Interviewer: The surface in question belongs to a bacterial NAD(P)-dependent oxidoreductase, where a beta strand lies alongside helices and loops.

The target sequence is: MAGEQVVTLGANEHGLHGASLRIAMVVGEDEYDSRGRPRDDRDASGGLWSYVDARDVAQAARLAVMHLDGLGVGNHIFNVGAADSHTRTPVGEVIERWVPELAPLAHGFDGAPYSIAKARSILGYAPRYSWRDHA

The starting minibinder, 74 residues long, is: PSRALERVRARPGRKVVIQIDGGDDPPLVDPDDFDGDVTVVLNGFSDAEARELRAAAEEAGLEASVVLASDLSR

Computed backbone of the complex, before any changes:
Amino acid sequence: MAGEQVVTLGANEHGLHGASLRIAMVVGEDEYDSRGRPRDDRDASGGLWSYVDARDVAQAARLAVMHLDGLGVGNHIFNVGAADSHTRTPVGEVIERWVPELAPLAHGFDGAPYSIAKARSILGYAPRYSWRDHA
Amino acid sequence: PSRALERVRARPGRKVVIQIDGGDDPPLVDPDDFDGDVTVVLNGFSDAEARELRAAAEEAGLEASVVLASDLSR
Repeated sequence: MAGEQVVTLGANEHGLHGASLRIAMVVGEDEYDSRGRPRDDRDASGGLWSYVDARDVAQAARLAVMHLDGLGVGNHIFNVGAADSHTRTPVGEVIERWVPELAPLAHGFDGAPYSIAKARSILGYAPRYSWRDHA
Repeated sequence: PSRALERVRARPGRKVVIQIDGGDDPPLVDPDDFDGDVTVVLNGFSDAEARELRAAAEEAGLEASVVLASDLSR
């Protein structure tokens, strides 16, 4: 969060074109047998059971570079993640179990707890990788 | 207006910064640390994570300087 504030301040005061990509837990291509395994437990609640393949982060970064001149001066914040949750059980059920206070606020989850709708609509971000391809 | 804002006004140009946040407390990013049109700042990642992200960016053909936020604070 502090880094996003600094980029926003720089863009607003210095004419900087900036973007901040808020990403979930990064999973490398060779990590789907380890940190890339889906988890339904409470210990993963801090990241809302979200993940993202490093290659999809690179896609989003490339798209952000391509679009920043068109978006103009400012700090443009995007959530970047996989299209699916990092859970074996549907993520709504996992949220209900461990963080039920968020369930009413989770309306419109698009299969993942961090909404990627802005990145999809503005950047054309299209995540290509899922832990399900390694199950 | 701050001294940094005066430098931006005196040297008008588009500096594009992509900050990729891993969720830790990032250091302050100084606009004067950028030396090109596009810089990607990796913030809050271990050295191993940063290497994976840099490798993925290279494989994807990202045309930007990729720096660690920790290096900008030195």

Where does the binder stand at the outset?

Designer: The prediction cannot place it reliably on the target. All structures and outcomes here are computed, and none rests on a measured affinity. Each round mutates the working design, meaning the best so far, and is judged against it.

Interviewer: The first round gives the binder tyrosine in place of Ala4, in its first helix, and tyrosine in place of Phe45, in a loop. What happens?

Designer: Neither original residue has dependable contacts. The variant scores below the start and is dropped. Its placement is also uncertain, so contacts offer no explanation.

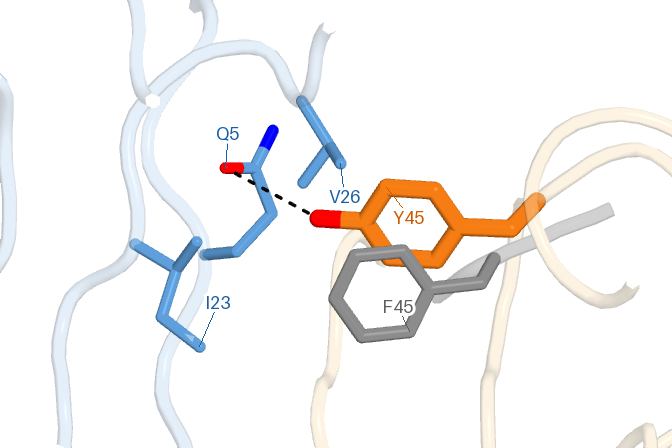
Tyrosine in place of Phe45 near target Gln5, Ile23 and Val26, with the old side chain gray, the new one orange and target residues blue. Only one of the repeated predictions is pictured each time, with dashes for its possible hydrogen bonds; the discussion ignores those that don't recur across predictions.

Interviewer: What about proline in place of Gln19, in the first strand, with aspartate in place of Glu49, in the second helix?

Designer: Again there are no established contacts to lose. Predicted affinity decreases, no clear pose emerges, and the start stays. Proline generally suits strands poorly, but either mutation could be responsible.

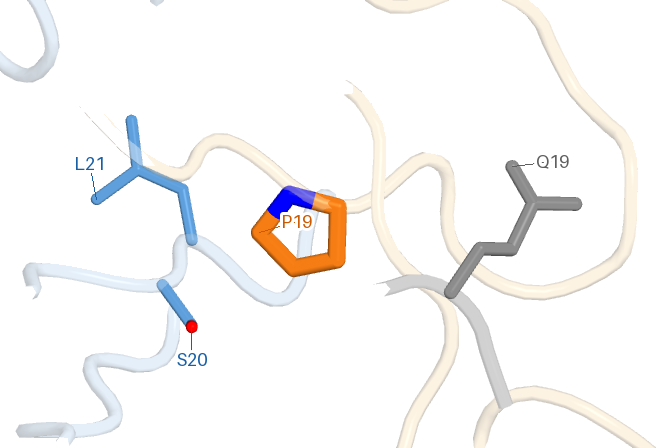
Proline in place of Gln19 near target Ser20 and Leu21, with the old binder laid onto the new pose.

Interviewer: And asparagine in place of Arg14, in the first strand, with valine in place of Ala56, in the second helix?

Designer: Neither has a known partner yet. The pair comes out behind in the prediction and is discarded, with no trustworthy pose to show why.

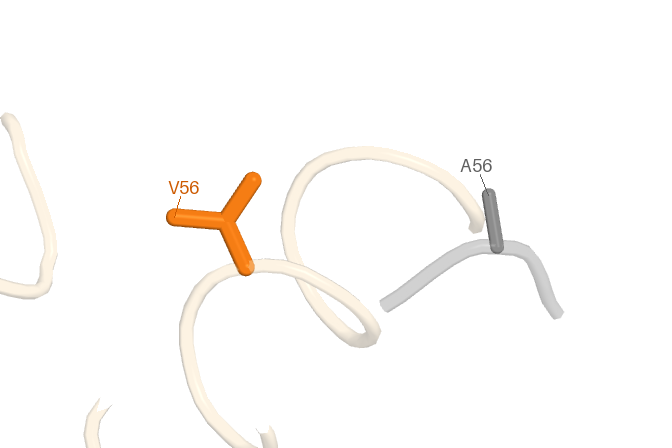
Valine in place of Ala56, with the old binder laid onto the new pose and no target residue close enough to draw.

Interviewer: How does alanine in place of Glu52 fare?

Designer: This second-helix glutamate has no assignable contacts. Predicted affinity increases, and the variant becomes the working design. The binder now settles into a pose, with Ala52 grazing target Gly28 and Ala54. Since alanine contributes so little contact, the benefit probably comes from removing a negative charge near target Asp30 and Glu31.

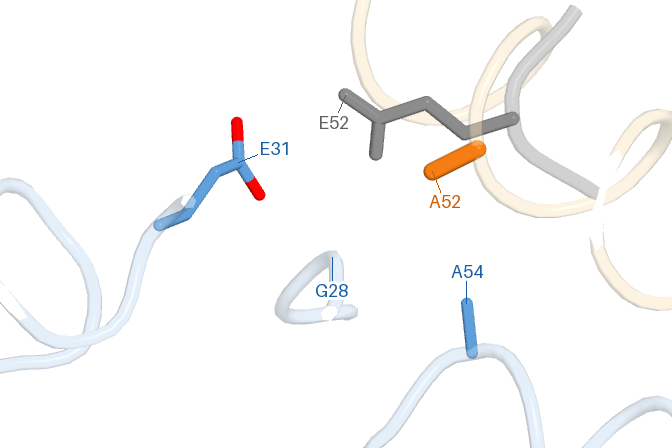
Alanine in place of Glu52 beside target Gly28, Glu31 and Ala54.

Interviewer: Next come proline in place of Lys15 and valine in place of Ile18, both in the first strand.

Designer: Lys15 brushes target His17 and Leu68, while Ile18 nestles against target Leu21, Ala64, Val65 and Leu68. The variant is inferior by the score and is set aside. Its pose becomes uncertain, perhaps because proline disturbs the strand, or because valine fills that hydrophobic patch less fully in this arrangement.

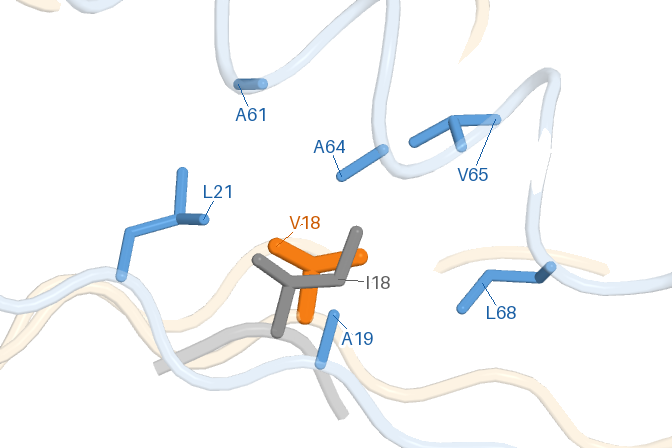
Valine in place of Ile18 among target Leu21, Ala64, Val65 and Leu68.

Interviewer: What follows from alanine in place of Val16 and leucine in place of Glu49?

Designer: Val16, on the strand, just reaches target Leu16 and His17. Glu49 rests against target Val26, hydrogen-bonds to its backbone and forms a salt bridge with target Arg35. Predicted affinity decreases, so both originals stay. The variant has no reliable pose. Leucine cannot make those polar interactions, a plausible cause, though the alanine may contribute.

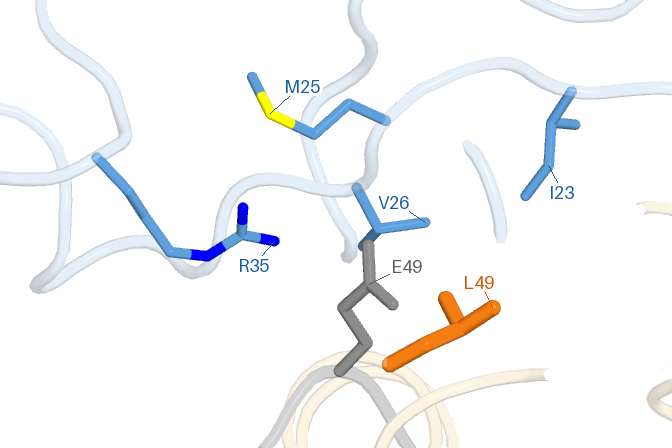
Leucine in place of Glu49 near target Val26 and Arg35, with the variant laid onto the earlier pose.

Interviewer: Take lysine in place of Ile18, with leucine in place of Ala60 in the second helix.

Designer: Ile18 occupies its hydrophobic patch, and Ala60 lightly meets target Ala58 and Arg62. This scores far below the working design and is dropped. The binder can no longer be placed with confidence. Burying a charge would probably be costly, but the leucine is also a suspect.

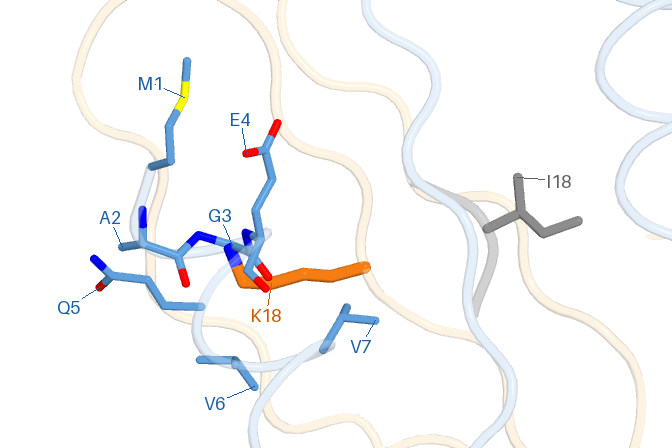
Lysine in place of Ile18, with target Met1 through Val7 drawn and the variant laid onto the earlier pose.

Interviewer: How about isoleucine in place of Val16 and leucine in place of Val29?

Designer: Val16 has only its faint contacts with target Leu16 and His17, and Val29, in a loop, skims target Val6. The pair comes out ahead in the prediction and is carried forward. In a shifted pose, Ile16 lies against target Val65 and Leu68, and Leu29 against target Thr8 and Leu9. Binder Val8 gains target Arg62, Val65 and Met66, while binder Leu62 leaves target Arg62. Broader hydrophobic contact likely helps, though neither mutation can be credited alone.

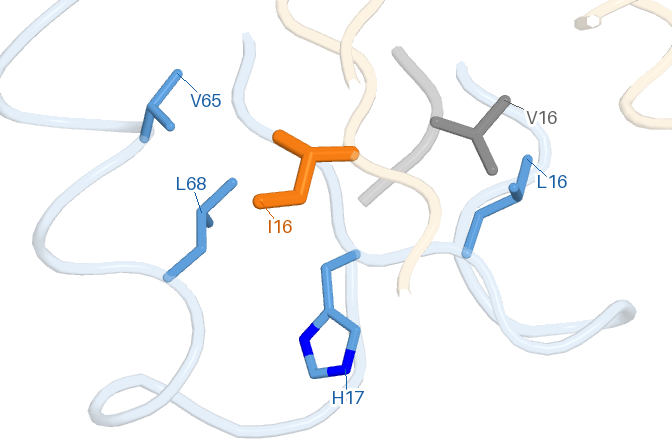
Isoleucine in place of Val16 near target Leu16, His17, Val65 and Leu68.

Interviewer: What of tyrosine in place of Arg11, together with leucine in place of Ala60?

Designer: Arg11, in a loop, grazes target Asp69, and the backbone of Ala60 now hydrogen-bonds to target Arg62. Predicted affinity decreases sharply, and neither is kept. Tyr11 finds no stable partner, while Leu60 meets target Ala58 and Gln59. The pose moves, restoring binder Leu62's contact but undoing binder Val8's gains. Both variants containing Leu60 fall far behind, which suggests limited room there without proving it.

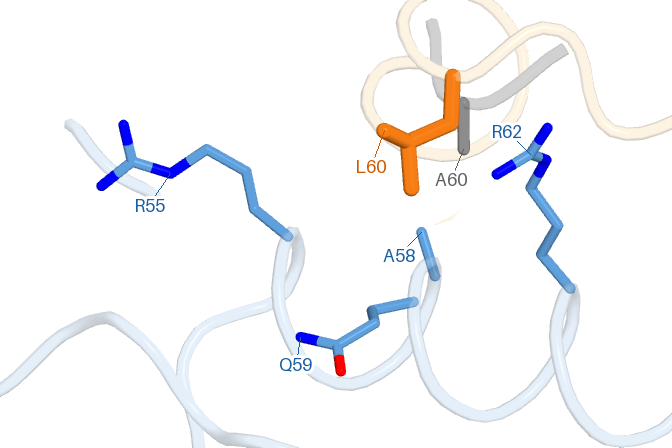
Leucine in place of Ala60 beside target Arg55, Ala58, Gln59 and Arg62.

Interviewer: And threonine in place of Asp21, with glutamine in place of Pro31?

Designer: Asp21, on the strand, pairs backbone to backbone with target Leu21 and Ile23. Pro31, in a loop, sits against target Gly10, His14 and Leu16. The prediction is about level, so the working design stands. Thr21 keeps the pairing, which presumably depends little on this side chain. Gln31 touches only target His14, but a hydrogen bond there may compensate.

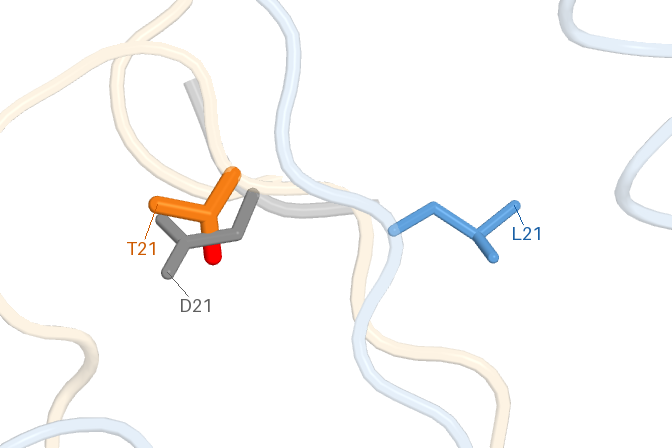
Threonine in place of Asp21 next to target Leu21.

Interviewer: What does tyrosine in place of Leu62 do?

Designer: This loop leucine leans on target Val65. The variant is far inferior by the score and is discarded. No dependable pose remains, suggesting that a larger ring with a polar tip fits poorly against this part of the target helix.

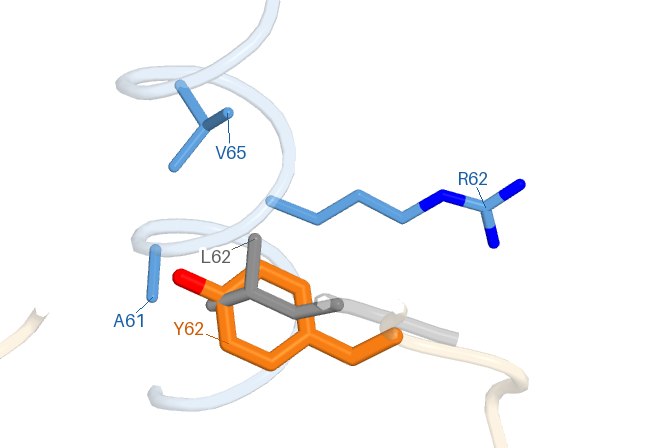
Tyrosine in place of Leu62 near target Ala61, Arg62 and Val65.

Interviewer: Now consider valine in place of Ile16 and isoleucine in place of Gln19.

Designer: Ile16 contacts target Val65 and Leu68, and Gln19 pairs with the backbone of target Ala19 and Leu21. Predicted affinity increases, and both mutations enter the working design. The pose shifts: Val16 makes backbone hydrogen bonds with target His17 and Ala19, and Ile19 presses against target Ile23 and Val57. Binder Arg14 pairs with target His17, and binder Lys15 reaches target Leu68 and Asp69, although binder Val8 loses its contacts on the target helix. The strand appears to slide by one residue, possibly favoring longer pairing with a hydrophobic side chain turned inward at position 19.

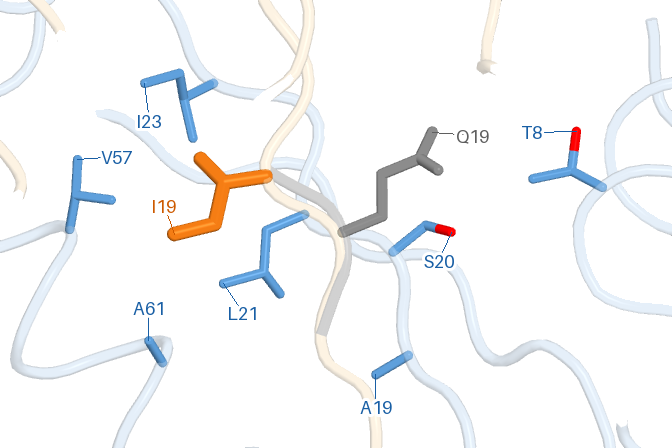
Isoleucine in place of Gln19 among target Ala19, Leu21, Ile23 and Val57.

Interviewer: What happens with aspartate in place of Pro31?

Designer: In this pose the proline only brushes target His14. The variant scores below the working design, so proline stays. Asp31 touches and hydrogen-bonds to that histidine, but the binder moves. Its Glu6 and Val8 gain contacts on the target helix, while its Arg14 and Lys15 lose their partners. Those losses seem to outweigh the gains.

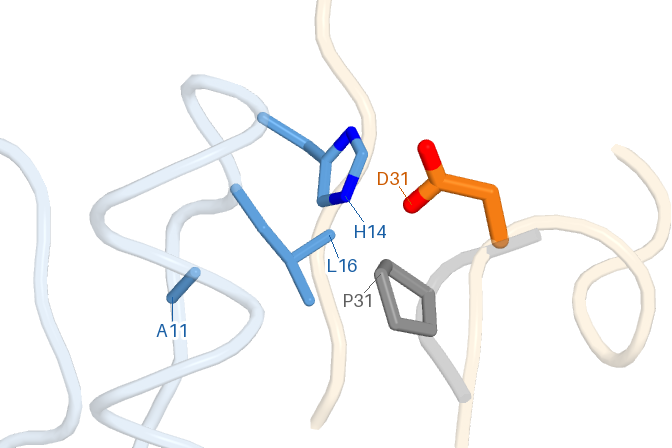
Aspartate in place of Pro31 near target Ala11, His14 and Leu16.

Interviewer: Then there is aspartate in place of Lys15, with aspartate in place of Gly22.

Designer: Lys15 lies along target Leu68 and forms a salt bridge with target Asp69. Gly22, just past the strand, hydrogen-bonds through its backbone to target Arg22 and Ile23. The pair comes out behind in the prediction and is dropped. Asp15 meets target Leu16 instead, and Asp22 merely grazes target Ile23 and Gly46. Binder Leu62 gains target Ala61, but binder Glu49 slips off target Val26. Both the charge reversal and the loss of glycine's flexibility could matter.

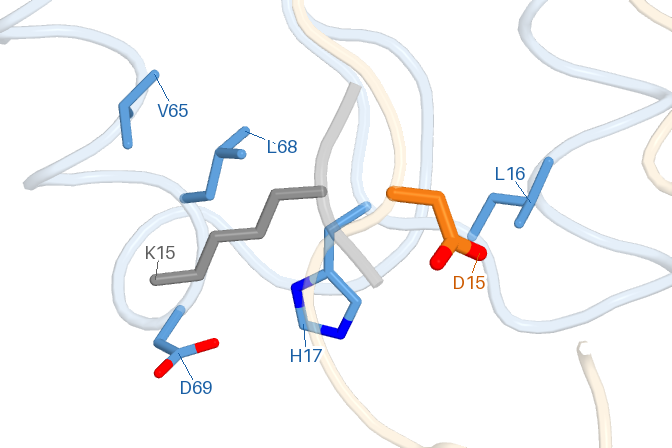
Aspartate in place of Lys15 near target Leu16, Leu68 and Asp69.

Interviewer: How does glutamine in place of Arg14 compare?

Designer: Arg14 pairs with the backbone of target His17. Predicted affinity decreases, and arginine is retained. Gln14 preserves the pairing, and binder Val17 and Leu62 even gain contact with target Ala64 and Ala61, respectively. The contacts do not explain this result.

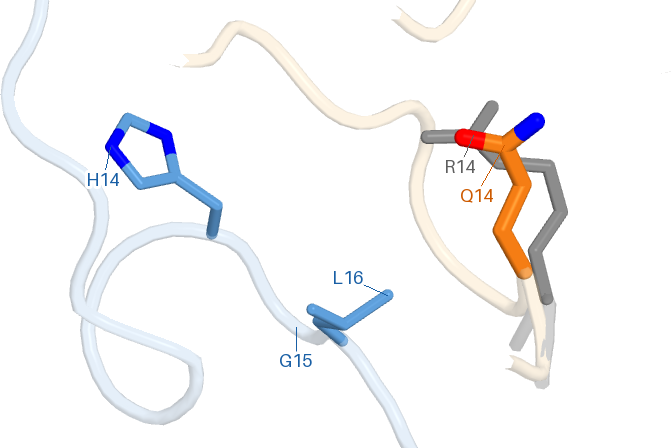
Glutamine in place of Arg14 beside target His14, Gly15 and Leu16.

Interviewer: What about phenylalanine in place of Leu29 and arginine in place of Ala52?

Designer: Both make marginal contact, Leu29 with target Thr8 and Ala52 with target Gly28 and Ala54. Predicted affinity is essentially unchanged, and neither is adopted. Phe29 has no consistent partner, while Arg52 forms salt bridges with target Asp30 and Glu31. Binder Leu62 gains target Val65, and binder Asp24 loses its hydrogen bond to target Arg22. These effects may cancel, and exposed salt bridges often add little.

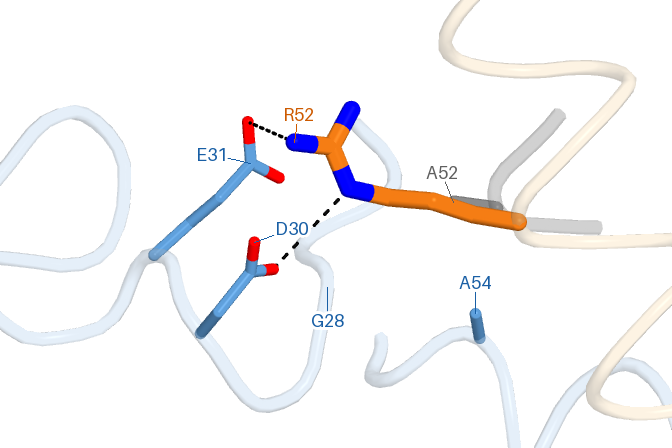
Arginine in place of Ala52 near target Gly28, Asp30, Glu31 and Ala54.

Interviewer: And valine in place of Ile18, with leucine in place of Ala57?

Designer: Ile18 now touches target Leu9 and pairs with the backbone of target Ala19 and Leu21. Ala57, in the second helix, just reaches target Ala58. The variant is superior by the score and becomes the working design. Val18 keeps the pairing, Leu57 sits against target Ala58, and binder Leu62 gains target Val65. Fuller contact between the helices may be the benefit. Valine at 18 belonged to a losing pair earlier, but both its companion mutation and the pose were different.

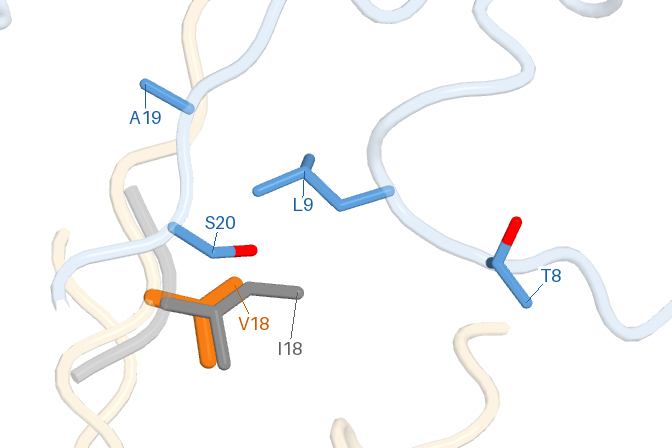
Valine in place of Ile18 near target Thr8, Leu9, Ala19 and Ser20.

Interviewer: What comes of proline in place of Val18?

Designer: Val18 holds those backbone bonds to target Ala19 and Leu21. The variant comes out far behind in the prediction, so valine stays. Pro18 touches target Ser20 and keeps the bond to Leu21, but not to Ala19. Binder Arg14, Gly22 and Phe34 also lose contacts with target Gly15, Arg22 and Leu16, respectively. Proline has no amide hydrogen to donate, and the break probably loosens the pairing more widely.

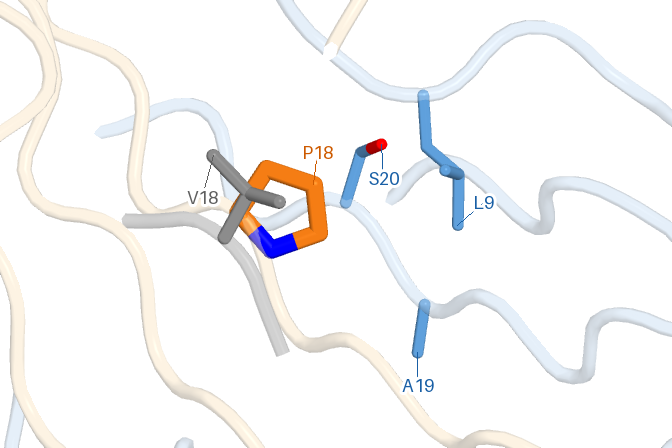
Proline in place of Val18 beside target Leu9, Ala19 and Ser20.

Interviewer: Which design is best overall?

Designer: The one with valine in place of Ile18, isoleucine in place of Gln19, leucine in place of Val29, alanine in place of Glu52 and leucine in place of Ala57. It scores far above the start, and its interface is predicted with confidence.

Its sequence is: PSRALERVRARPGRKVVVIIDGGDDPPLLDPDDFDGDVTVVLNGFSDAEARALRAALEEAGLEASVVLASDLSR

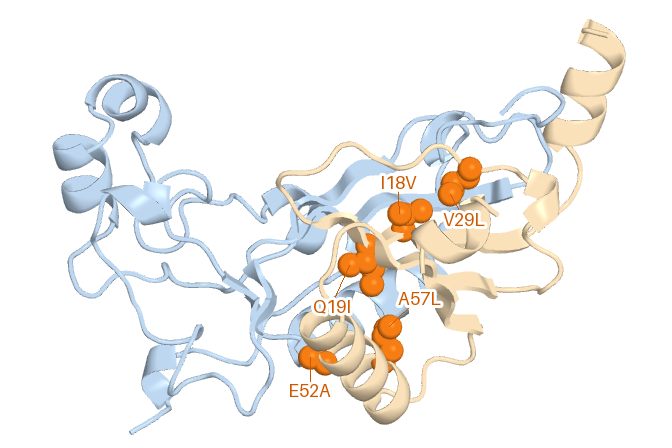
The whole final complex, with the target pale blue, the binder pale orange and side chains that differ from the start as orange spheres.

Interviewer: So what does this target want from a binder?

Designer: The predictions favor a strand that pairs with the target backbone from Gly15 to Ile23, through binder Arg14, Val16, Val18, Ile20 and Gly22. Between those positions, they favor hydrophobic side chains: Val17 against target Leu21, Ala61 and Ala64, and Ile19 against target Ile23 and Val57. Binder Leu53, Ala56, Leu57, Leu62 and Val38 extend that nonpolar cover along the target helix. Binder Phe45 covers target Ile23 and Val26, while binder Pro31 and Phe34 meet target Leu16.

At the edges, the predictions favor complementary charges, with binder Lys15 facing target Asp69 and binder Glu49 facing target Arg35. They prefer arginine to glutamine at binder position 14, and alanine to glutamate at 52. They disfavor proline in the pairing strand, tyrosine at 62 and aspartate at 31. On the weaker evidence of paired mutations, they also disfavor leucine at 49 or 60, lysine at 18, and aspartate at 15 or 22.